Target, a TIGR00730 family Rossmann fold protein from Geminicoccus: MDATSSGRPLQVAVFCGSRPGRDPVHAALAKELGQAIGGRGWRLVYGGGHVGLMGIVAQAVLDGGGQVHGIITQHLVGREVAMPGLQKLDVVDTMFERKRLLIDGSDAYIVLPGGFGTVDELLDVLTLKQLDEHRKPIVLLDSTGRFWAPWLALARHLVDEGFAGPSALALAAEAADVEAALRLAEAAPGTAELA

Starting binder, a 116-residue nanobody (VHH): EVQLVESGGGLVQAGGSLRLSCAASGSTVSGNDVGWYRQAPGKQRVVVASIYGPDFIMYSNSVKGRFTISRDNAKNTVYLQMNSLKPEDTAVYYCWLFGDDDRLYWGQGTQVTVSS

Folding the sequences together gives this model.
Amino acid sequence: MDATSSGRPLQVAVFCGSRPGRDPVHAALAKELGQAIGGRGWRLVYGGGHVGLMGIVAQAVLDGGGQVHGIITQHLVGREVAMPGLQKLDVVDTMFERKRLLIDGSDAYIVLPGGFGTVDELLDVLTLKQLDEHRKPIVLLDSTGRFWAPWLALARHLVDEGFAGPSALALAAEAADVEAALRLAEAAPGTAELA
Amino acid sequence: EVQLVESGGGLVQAGGSLRLSCAASGSTVSGNDVGWYRQAPGKQRVVVASIYGPDFIMYSNSVKGRFTISRDNAKNTVYLQMNSLKPEDTAVYYCWLFGDDDRLYWGQGTQVTVSS
């Protein structure tokens, strides 16, 4: 995928909760992220829902004049959770196909706080990057400094127990604010591997 | 059974005000995502205003400064105060609630017609 400033807009996947979480800081961060994606003229790629952080990010991108590509299963459309008014909505039969389109159709992955579905998507892109199936940026975005700490502790534990090499801890980058996250998302592939 | 019943719609002159209500039963509005969408004739349903979780509110650009979403947890009711109404606000307004069971519930809608 070629992400030149004169060619095509950067396709950024956002993985995030279908609920907003207890701390209103997460919702505020999601809105700020969506505004910034829209303001840069990038395209949001996401799960297609209209509730929780998913809904906040998507609406903020649309409000900022940006484009949104949703990818949702037929089951979830039948439950009326699909967000109306998107520039593109792909409806697929299975969660595995939804994940494939989210992953393949994106130039970078920004991961906001979320639940099991968010962590599942994070682990998919991490594993694919570990296996050298892609070199795209993976960014853990959290303005509290604490949401991702338990996951990072688990990741360190897997390395300490010998089930992953130390380089696995560098597959994703952390960002404490939206500007840092977007800077990491547009970084050229392979530059983070020099360390 | 979760039910959402909208009321408060009607015909109003441009520049006027209406307050929509959405009474919920079978699920609580407190702490859950709730909001309003509207559908004008021949158009897609679009967002108007939402409350995410306890108190994070978003408005569409077309209604900011004119509409106020709120809820009364004791009455289990969501409100939409609509001021400075314009003919382009004419639509069926739908209340929605995302419940603790991870299901989205919709009301049947209430018509708002703004005459010039």
């Amino acid at each position: 995928m070629d992400a030149t400033s004169s060619g095509r807009p950067l396709q950024v996947a956002v993985f995030c909760g279908s609920r907003p979480g207890r701390d209103p800081v997460h919702a505020a961060l999601a809105k700020e992220l969506g505004q910034a994606i829209g303001g840069r003229g990038w395209r949001l790629v996401y799960g297609g829902g209209h509730v929780g952080l998913m809904g906040i990010v998507a609406q903020a991108v649309l409000d900022g004049g940006g484009q949104v590509h949703g990818i949702i299963t037929q089951h979830l459309v039948g439950r009326e959770v699909a967000m109306p008014g998107l520039q593109k909505l792909d409806v697929v039969d299975t969660m595995f196909e939804r994940k494939r389109l989210l992953i393949d159709g994106s130039d970078a992955y920004i991961v906001l706080p979320g639940g099991f579905g968010t962590v599942d998507e994070l682990l998919d892109v991490l594993t694919l990057k570990q296996l050298d199936e892609h070199r795209k940026p993976i960014v853990l975005l959290d303005s509290t400094g604490r949401f991702w700490a338990p996951w990072l502790a688990l990741a360190r534990h897997l390395v300490d127990e010998g089930f992953a090499g130390p380089s696995a801890l560098a597959l994703a980058a952390e960002a404490a604010d939206v500007e840092a996250a977007l800077r990491l998302a547009e970084a050229a592939p392979g530059t983070a591997e020099l360390a | 059974e979760v039910q959402l019943v909208e009321s408060g719609g009607g015909l109003v002159q441009a520049g006027g005000s209406l307050r929509l209500s959405c009474a919920a039963s079978g699920s609580t509005v407190s702490g859950n995502d709730v909001g309003w969408y509207r559908q004008a004739p021949g158009k897609q349903r679009v967002v108007v205003a939402s409350i995410y979780g306890p108190d994070f509110i978003m408005y569409s650009n077309s209604v900011k400064g004119r509409f106020t979403i709120s809820r009364d947890n004791a009455k289990n009711t969501v409100y939409l105060q609509m001021n400075s109404l314009k003919p382009e606000d004419t639509a069926v307004y739908y209340c929605w609630l995302f419940g603790d069971d991870d299901r989205l519930y919709w009301g049947q809608g209430t018509q708002v017609t703004v005459s010039s």

The site on the target combined loop residues (S18 to P20, H50 to G52, V81 to P84) with helical surfaces around A27 to K31, G55 to D63 and G78 to E80. Numbering is sequential along each chain and follows no antibody scheme. Every complex here was modelled, and every binding outcome was predicted from those models rather than measured.

At the start, the binder's CDR2 residues Y52, F56 and M58 gathered around target I56, while D33 in CDR1 lay against target P20. CDR3 engaged target R19 through F98, the backbones of G99 and D100, and a salt bridge from D102. Framework residues also reached the target. Each variant was built on, and compared with, the best design so far, called the template.

## Variant 1

With P to E at position 54 and L to S at position 104, predicted binding came out stronger than for the starting template.

Binder L104 in CDR3 had rested against target H50 and V81; the small, polar serine instead hydrogen-bonded to the backbone of target R79. Target H50 lost binder W96 but gained a contact with binder V47 and a hydrogen bond from Y52. Position 54 in CDR2 made no steady contact either way. The new hydrogen bonds may explain the gain, though neither substitution was isolated. Both were carried forward.

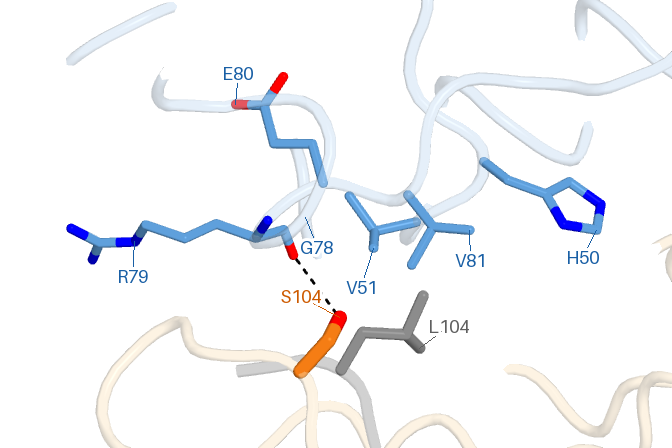
L to S at position 104, with the old side chain gray, the new one orange and target residues, including H50, R79 and V81, blue. These views use one predicted model apiece and draw its polar contacts as dashes; the description keeps to bonds found in a majority of the models.

## Variant 2

F to D at position 98 and G to E at position 99 on the binder: predicted binding was far down against the template.

Binder F98 had covered target R19 and V51, and the G99 backbone had hydrogen-bonded to that arginine. The variant could not be placed reliably. Acids might seem suited to an arginine, but losing the ring's nonpolar surface probably cost more than the charges offered.

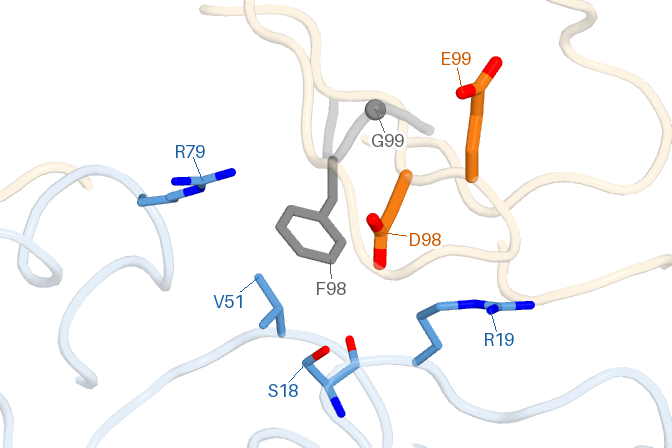
F to D at position 98 and G to E at position 99, with target R19, V51 and R79.

## Variant 3

With F to I at position 56 and M to L at position 58, computed binding strength seemed far lower than for the template.

Binder F56 had spanned target A27, A28, K31 and I56, while binder M58 had met target I56 and Q59. No dependable complex emerged. Both replacements were hydrophobic, suggesting that this helical surface also selected for shape.

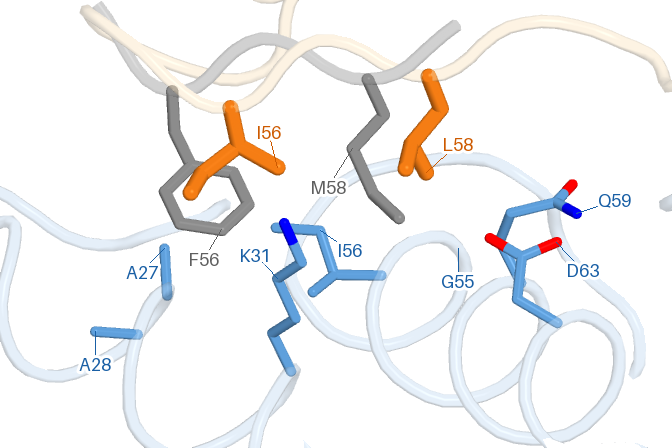
F to I at position 56 and M to L at position 58, with target A27, K31, I56 and Q59.

## Variant 4

G to Y at position 53 and D to L at position 100 were assessed; the binder was predicted to underperform the template by a wide margin.

Binder G53 in CDR2 had only grazed target P20, and the binder's D100 backbone had bonded to target R19. The variant's placement was uncertain. Tyrosine may have crowded the loop or disfavored a backbone turn that glycine allowed.

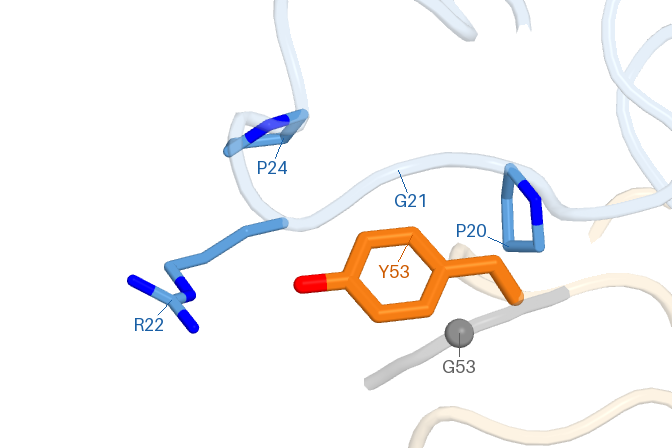
G to Y at position 53, with target P20, G21, R22 and P24.

## Variant 5

Once M to W at position 58 and D to Y at position 102 were in the sequence, predicted affinity was much lower.

A rigid indole replaced the flexible methionine beside target I56 and Q59, and the charge that had paired with target R19 was removed. Either could have hurt, and there was no trustworthy complex to inspect.

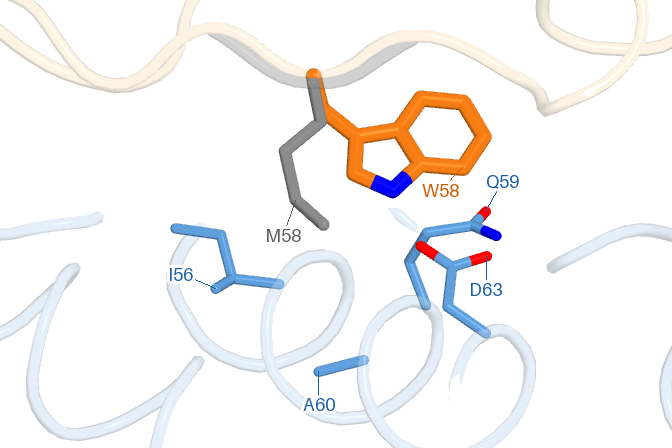
M to W at position 58, laid onto the template's pose, with target I56, Q59, A60 and D63.

## Variant 6

Swapping Y to W at position 52 and M to L at position 58 left a much weaker predicted binder.

Binder Y52 had nestled among target P20, G52, G55 and I56, hydrogen-bonding to both the side chain and backbone of target H50. Tryptophan is larger and lacks the hydroxyl, so it may have fitted poorly. However, no clear binding mode emerged, and leucine at 58 had also featured in variant 3.

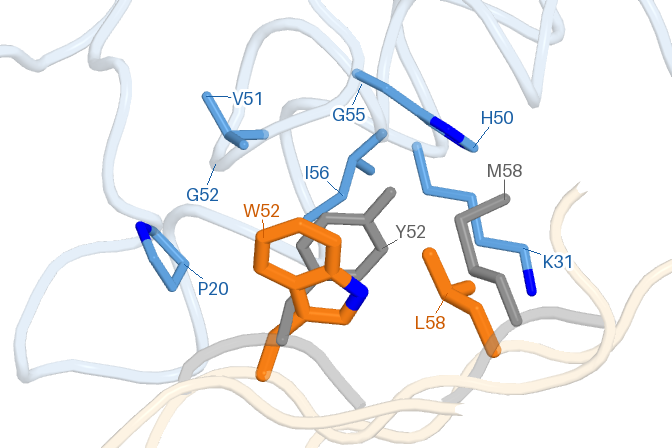
Y to W at position 52 and M to L at position 58, with target P20, H50 and I56.

## Variant 7

With D to E at both positions 33 and 102, modelled binding came out far weaker than for the template.

Binder E33 still touched target P20 and bonded to the target's G52 backbone, and binder E102 kept the salt bridge to target R19. Binder Y52 lost target G55 and binder F98 lost target R19, while binder V46 gained target P84. The longer acids may have displaced their neighbors, but these modest shifts did not explain so large a drop.

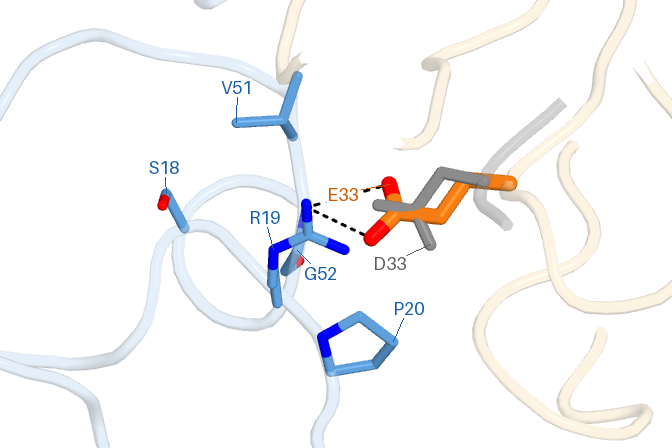
D to E at position 33, with target R19, P20 and G52.

## Variant 8

D to N at position 33 and F to R at position 98 on the binder: computed binding fell steeply against the template.

The pair removed a negative charge beside target P20 and put a positive one where the ring had met target R19 and V51. Repulsion from that arginine was plausible, but the model was too uncertain to show it.

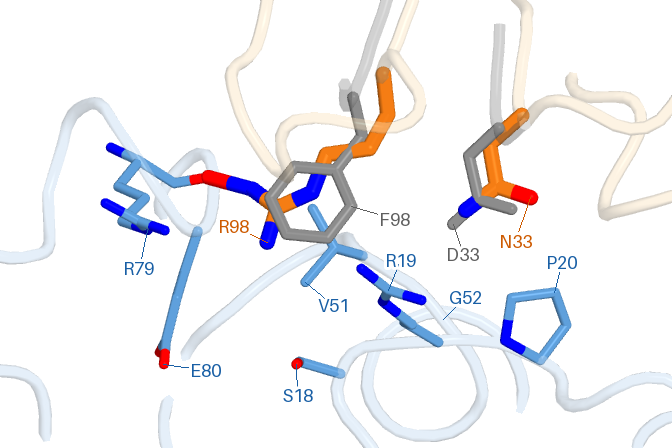
D to N at position 33 and F to R at position 98, with target R19, P20 and V51.

## Variant 9

For the variant with F to Y at position 98 and S to D at position 104, predicted binding strength seemed far below the template's.

One substitution added a hydroxyl to the ring beside target R19 and V51. The other replaced the serine bonded to the backbone of target R79 with a carboxylate, which cannot donate a hydrogen bond. Without a reliable complex, the cause stayed open.

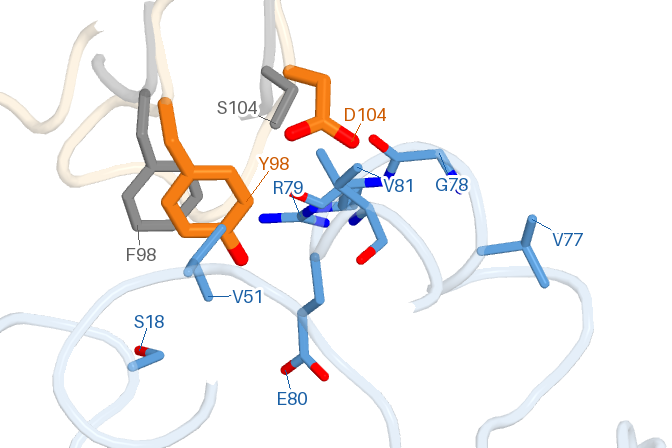
F to Y at position 98 and S to D at position 104, laid onto the template's pose, with target V51, R79 and E80.

## Variant 10

Y to N at position 52 and F to L at position 56 were assessed; in the prediction, the binder greatly underperformed the template.

Both CDR2 rings flanking target I56 gave way to smaller side chains, and the model found no convincing arrangement. Loss of buried surface was a likely cause. Variant 1 remained the template.

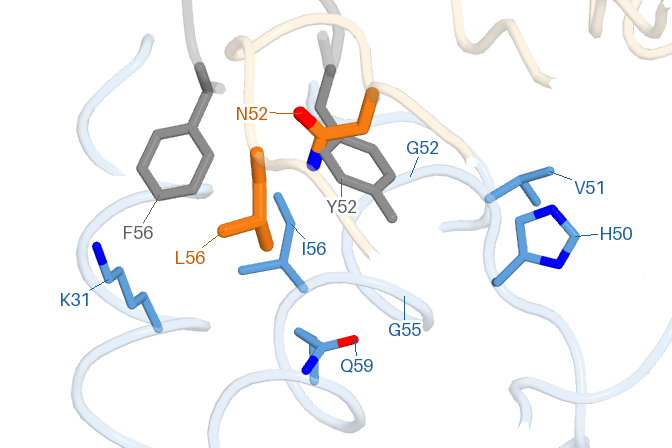
Y to N at position 52 and F to L at position 56, with target K31, H50 and I56.

## Variant 11

Once V to G at position 34 and R to S at position 103 were in place, expected affinity was higher.

Binder R103 had lain against target R79, bringing like charges together. Serine replaced that pairing with a hydrogen bond, a plausible source of the gain. Position 34 in CDR1 had no steady contact before or after, but could have acted indirectly. Binder Y37 and V47 also gained target P84, and binder S50 bonded to target H50, while a salt bridge from binder K64 to target D63 disappeared. This variant became the template.

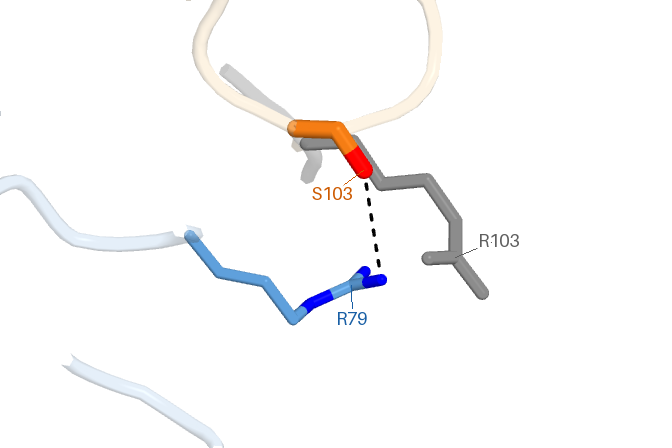
R to S at position 103, with target R79.

## Variant 12

Swapping Y to F at position 52 and S to L at position 104 left a weaker predicted binder.

Binder F52 kept most of the ring's contacts but lost target P20 and the hydrogen bonds to target H50, which also parted from binder V47 and S50. Binder L104 returned to target H50 and V81, giving up the bond to the R79 backbone. As in variant 1, this region appeared to prefer hydrogen bonds to leucine's nonpolar contact. Neither substitution was kept.

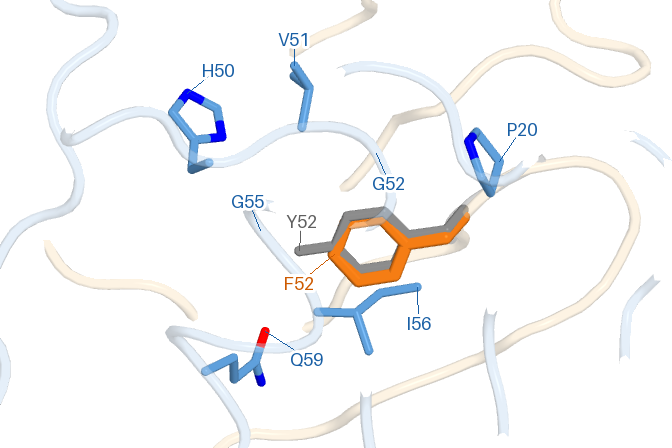
Y to F at position 52, with target P20, H50, G52 and I56.

## Variant 13

With F to Y at position 98 and G to A at position 99, predicted binding came out stronger than for the template.

Binder Y98 still lay against target R19 and V51, and binder A99 kept the backbone bond to that arginine, so the contacts did not explain the gain. Alanine may have stiffened CDR3. Tyrosine's acceptance here pointed to aspartate at 104 as the likelier problem in variant 9, although the templates differed. Both substitutions entered the template.

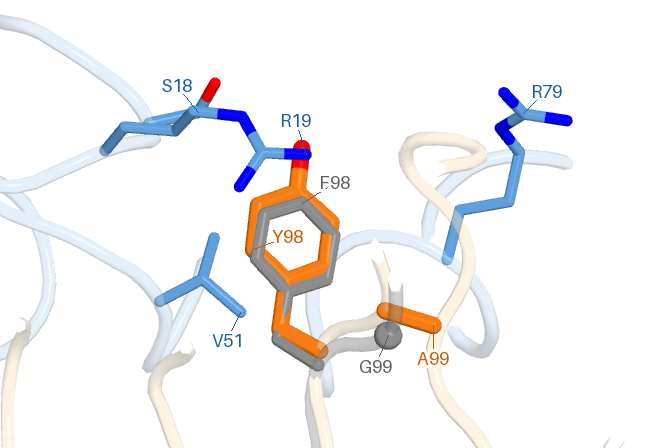
F to Y at position 98 and G to A at position 99, with target R19, V51 and R79.

## Variant 14

I to T at position 57 and A to L at position 99 on the binder: computed binding was about flat against the template.

Position 57 in CDR2 had no lasting contact in either form. Position 99 held target R19 through its backbone, which probably explained why a larger side chain mattered little. The template was unchanged.

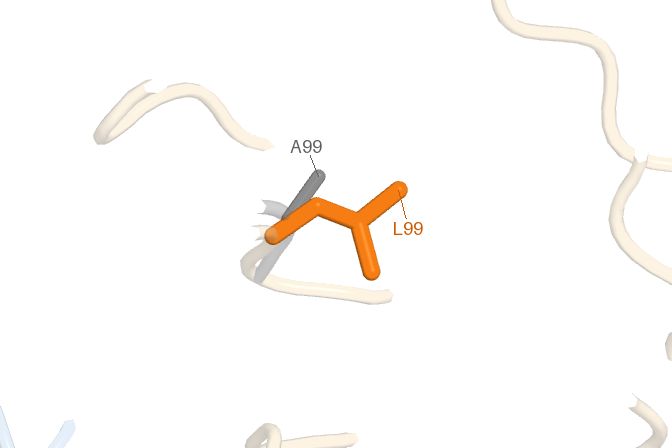
A to L at position 99, with no target residue near enough to draw.

## Variant 15

With V to I at position 29 and N to G at position 32, modelled binding strength seemed much lower than for the template.

Binder V29 had made no steady contact, and binder N32 had only brushed target R19. The variant could not be positioned with confidence, and the old contacts offered little explanation. These residues may have supported the shape of CDR1.

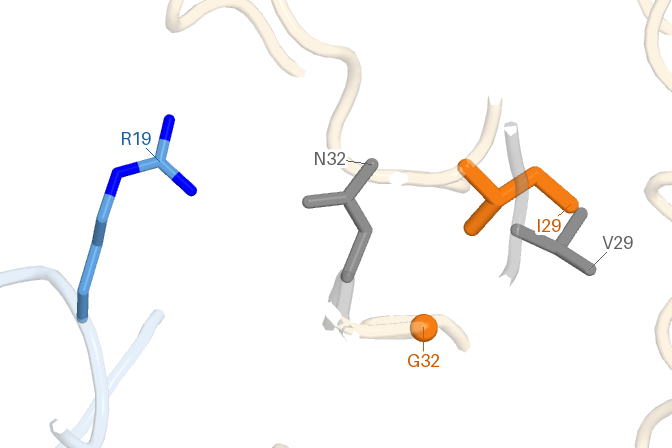
V to I at position 29 and N to G at position 32, laid onto the template's pose, with target R19.

## Variant 16

F to L at position 56 and D to S at position 102 were assessed; the binder was predicted to underperform the template.

The smaller leucine kept target A27 and I56 but no longer reached A28 or K31. Serine reduced the salt bridge with target R19 to a hydrogen bond. Binder A99 also lost its bond to that arginine, and binder Y52 lost target P20. Either substitution could have contributed, and neither was retained.

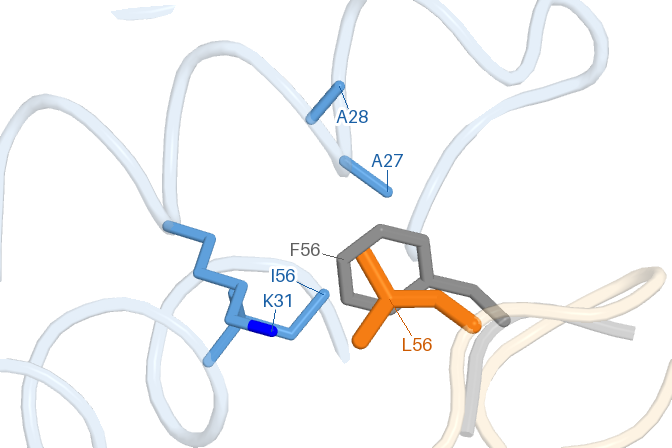
F to L at position 56, with target A27, A28, K31 and I56.

## Variant 17

Once S to T at position 50 and D to L at position 100 were in the sequence, predicted affinity was essentially unchanged.

Binder position 50 in CDR2 exchanged a hydrogen bond to target H50 for a packing contact, perhaps an even trade. Position 100 only skimmed target R19 with either side chain. That tolerance cast suspicion on tyrosine at 53 in variant 4, though D100 had been more engaged in that earlier template. Neither substitution was carried forward.

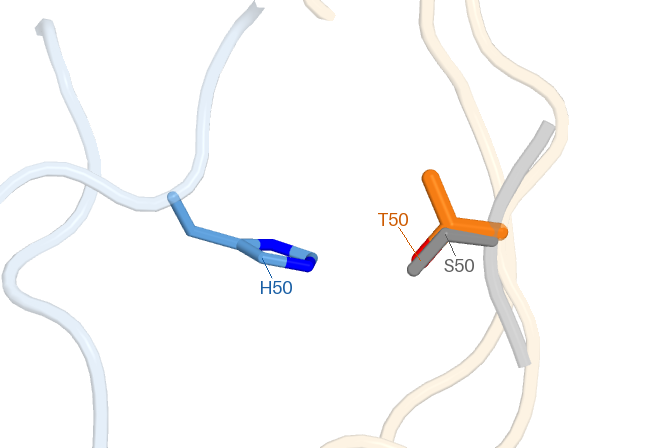
S to T at position 50, with target H50.

## Final design

Variant 13 was the overall best, predicted to bind far better than the start. It carried P to E at position 54, L to S at 104, V to G at 34, R to S at 103, F to Y at 98 and G to A at 99.

Final sequence: EVQLVESGGGLVQAGGSLRLSCAASGSTVSGNDGGWYRQAPGKQRVVVASIYGEDFIMYSNSVKGRFTISRDNAKNTVYLQMNSLKPEDTAVYYCWLYADDDSSYWGQGTQVTVSS

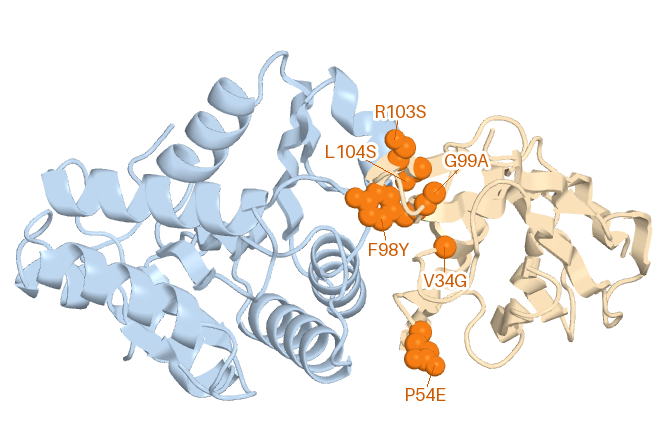
The whole final complex, with the target pale blue, the binder pale orange and side chains that differ from the start as orange spheres.

## What the target wanted

Substitutions came in pairs, so preferences at single positions remained inferences. Around target I56, the predictions favored tyrosine at binder position 52, combining a ring with hydrogen bonds to target H50, a broad phenylalanine at 56 and a flexible methionine at 58. Binder Y37, V47, W96 and W106 covered the target's H50, V81 and P84 patch but were never varied.

Around target R19 and P20, the predictions favored short acids at binder positions 33 and 102 and an aromatic ring at 98. Position 99 bonded through its backbone and accepted alanine or leucine. Beside target R79, they favored small, neutral hydrogen-bonding residues, with serine at both 103 and 104.

They argued against a charge at binder position 98, arginine at 103, leucine or aspartate at 104, lengthening or neutralizing the two aspartates, and reshaping positions 52, 56 or 58. Bulk at 53 and changes at 29 and 32 also accompanied large predicted losses, even though those positions had little or no contact with the target.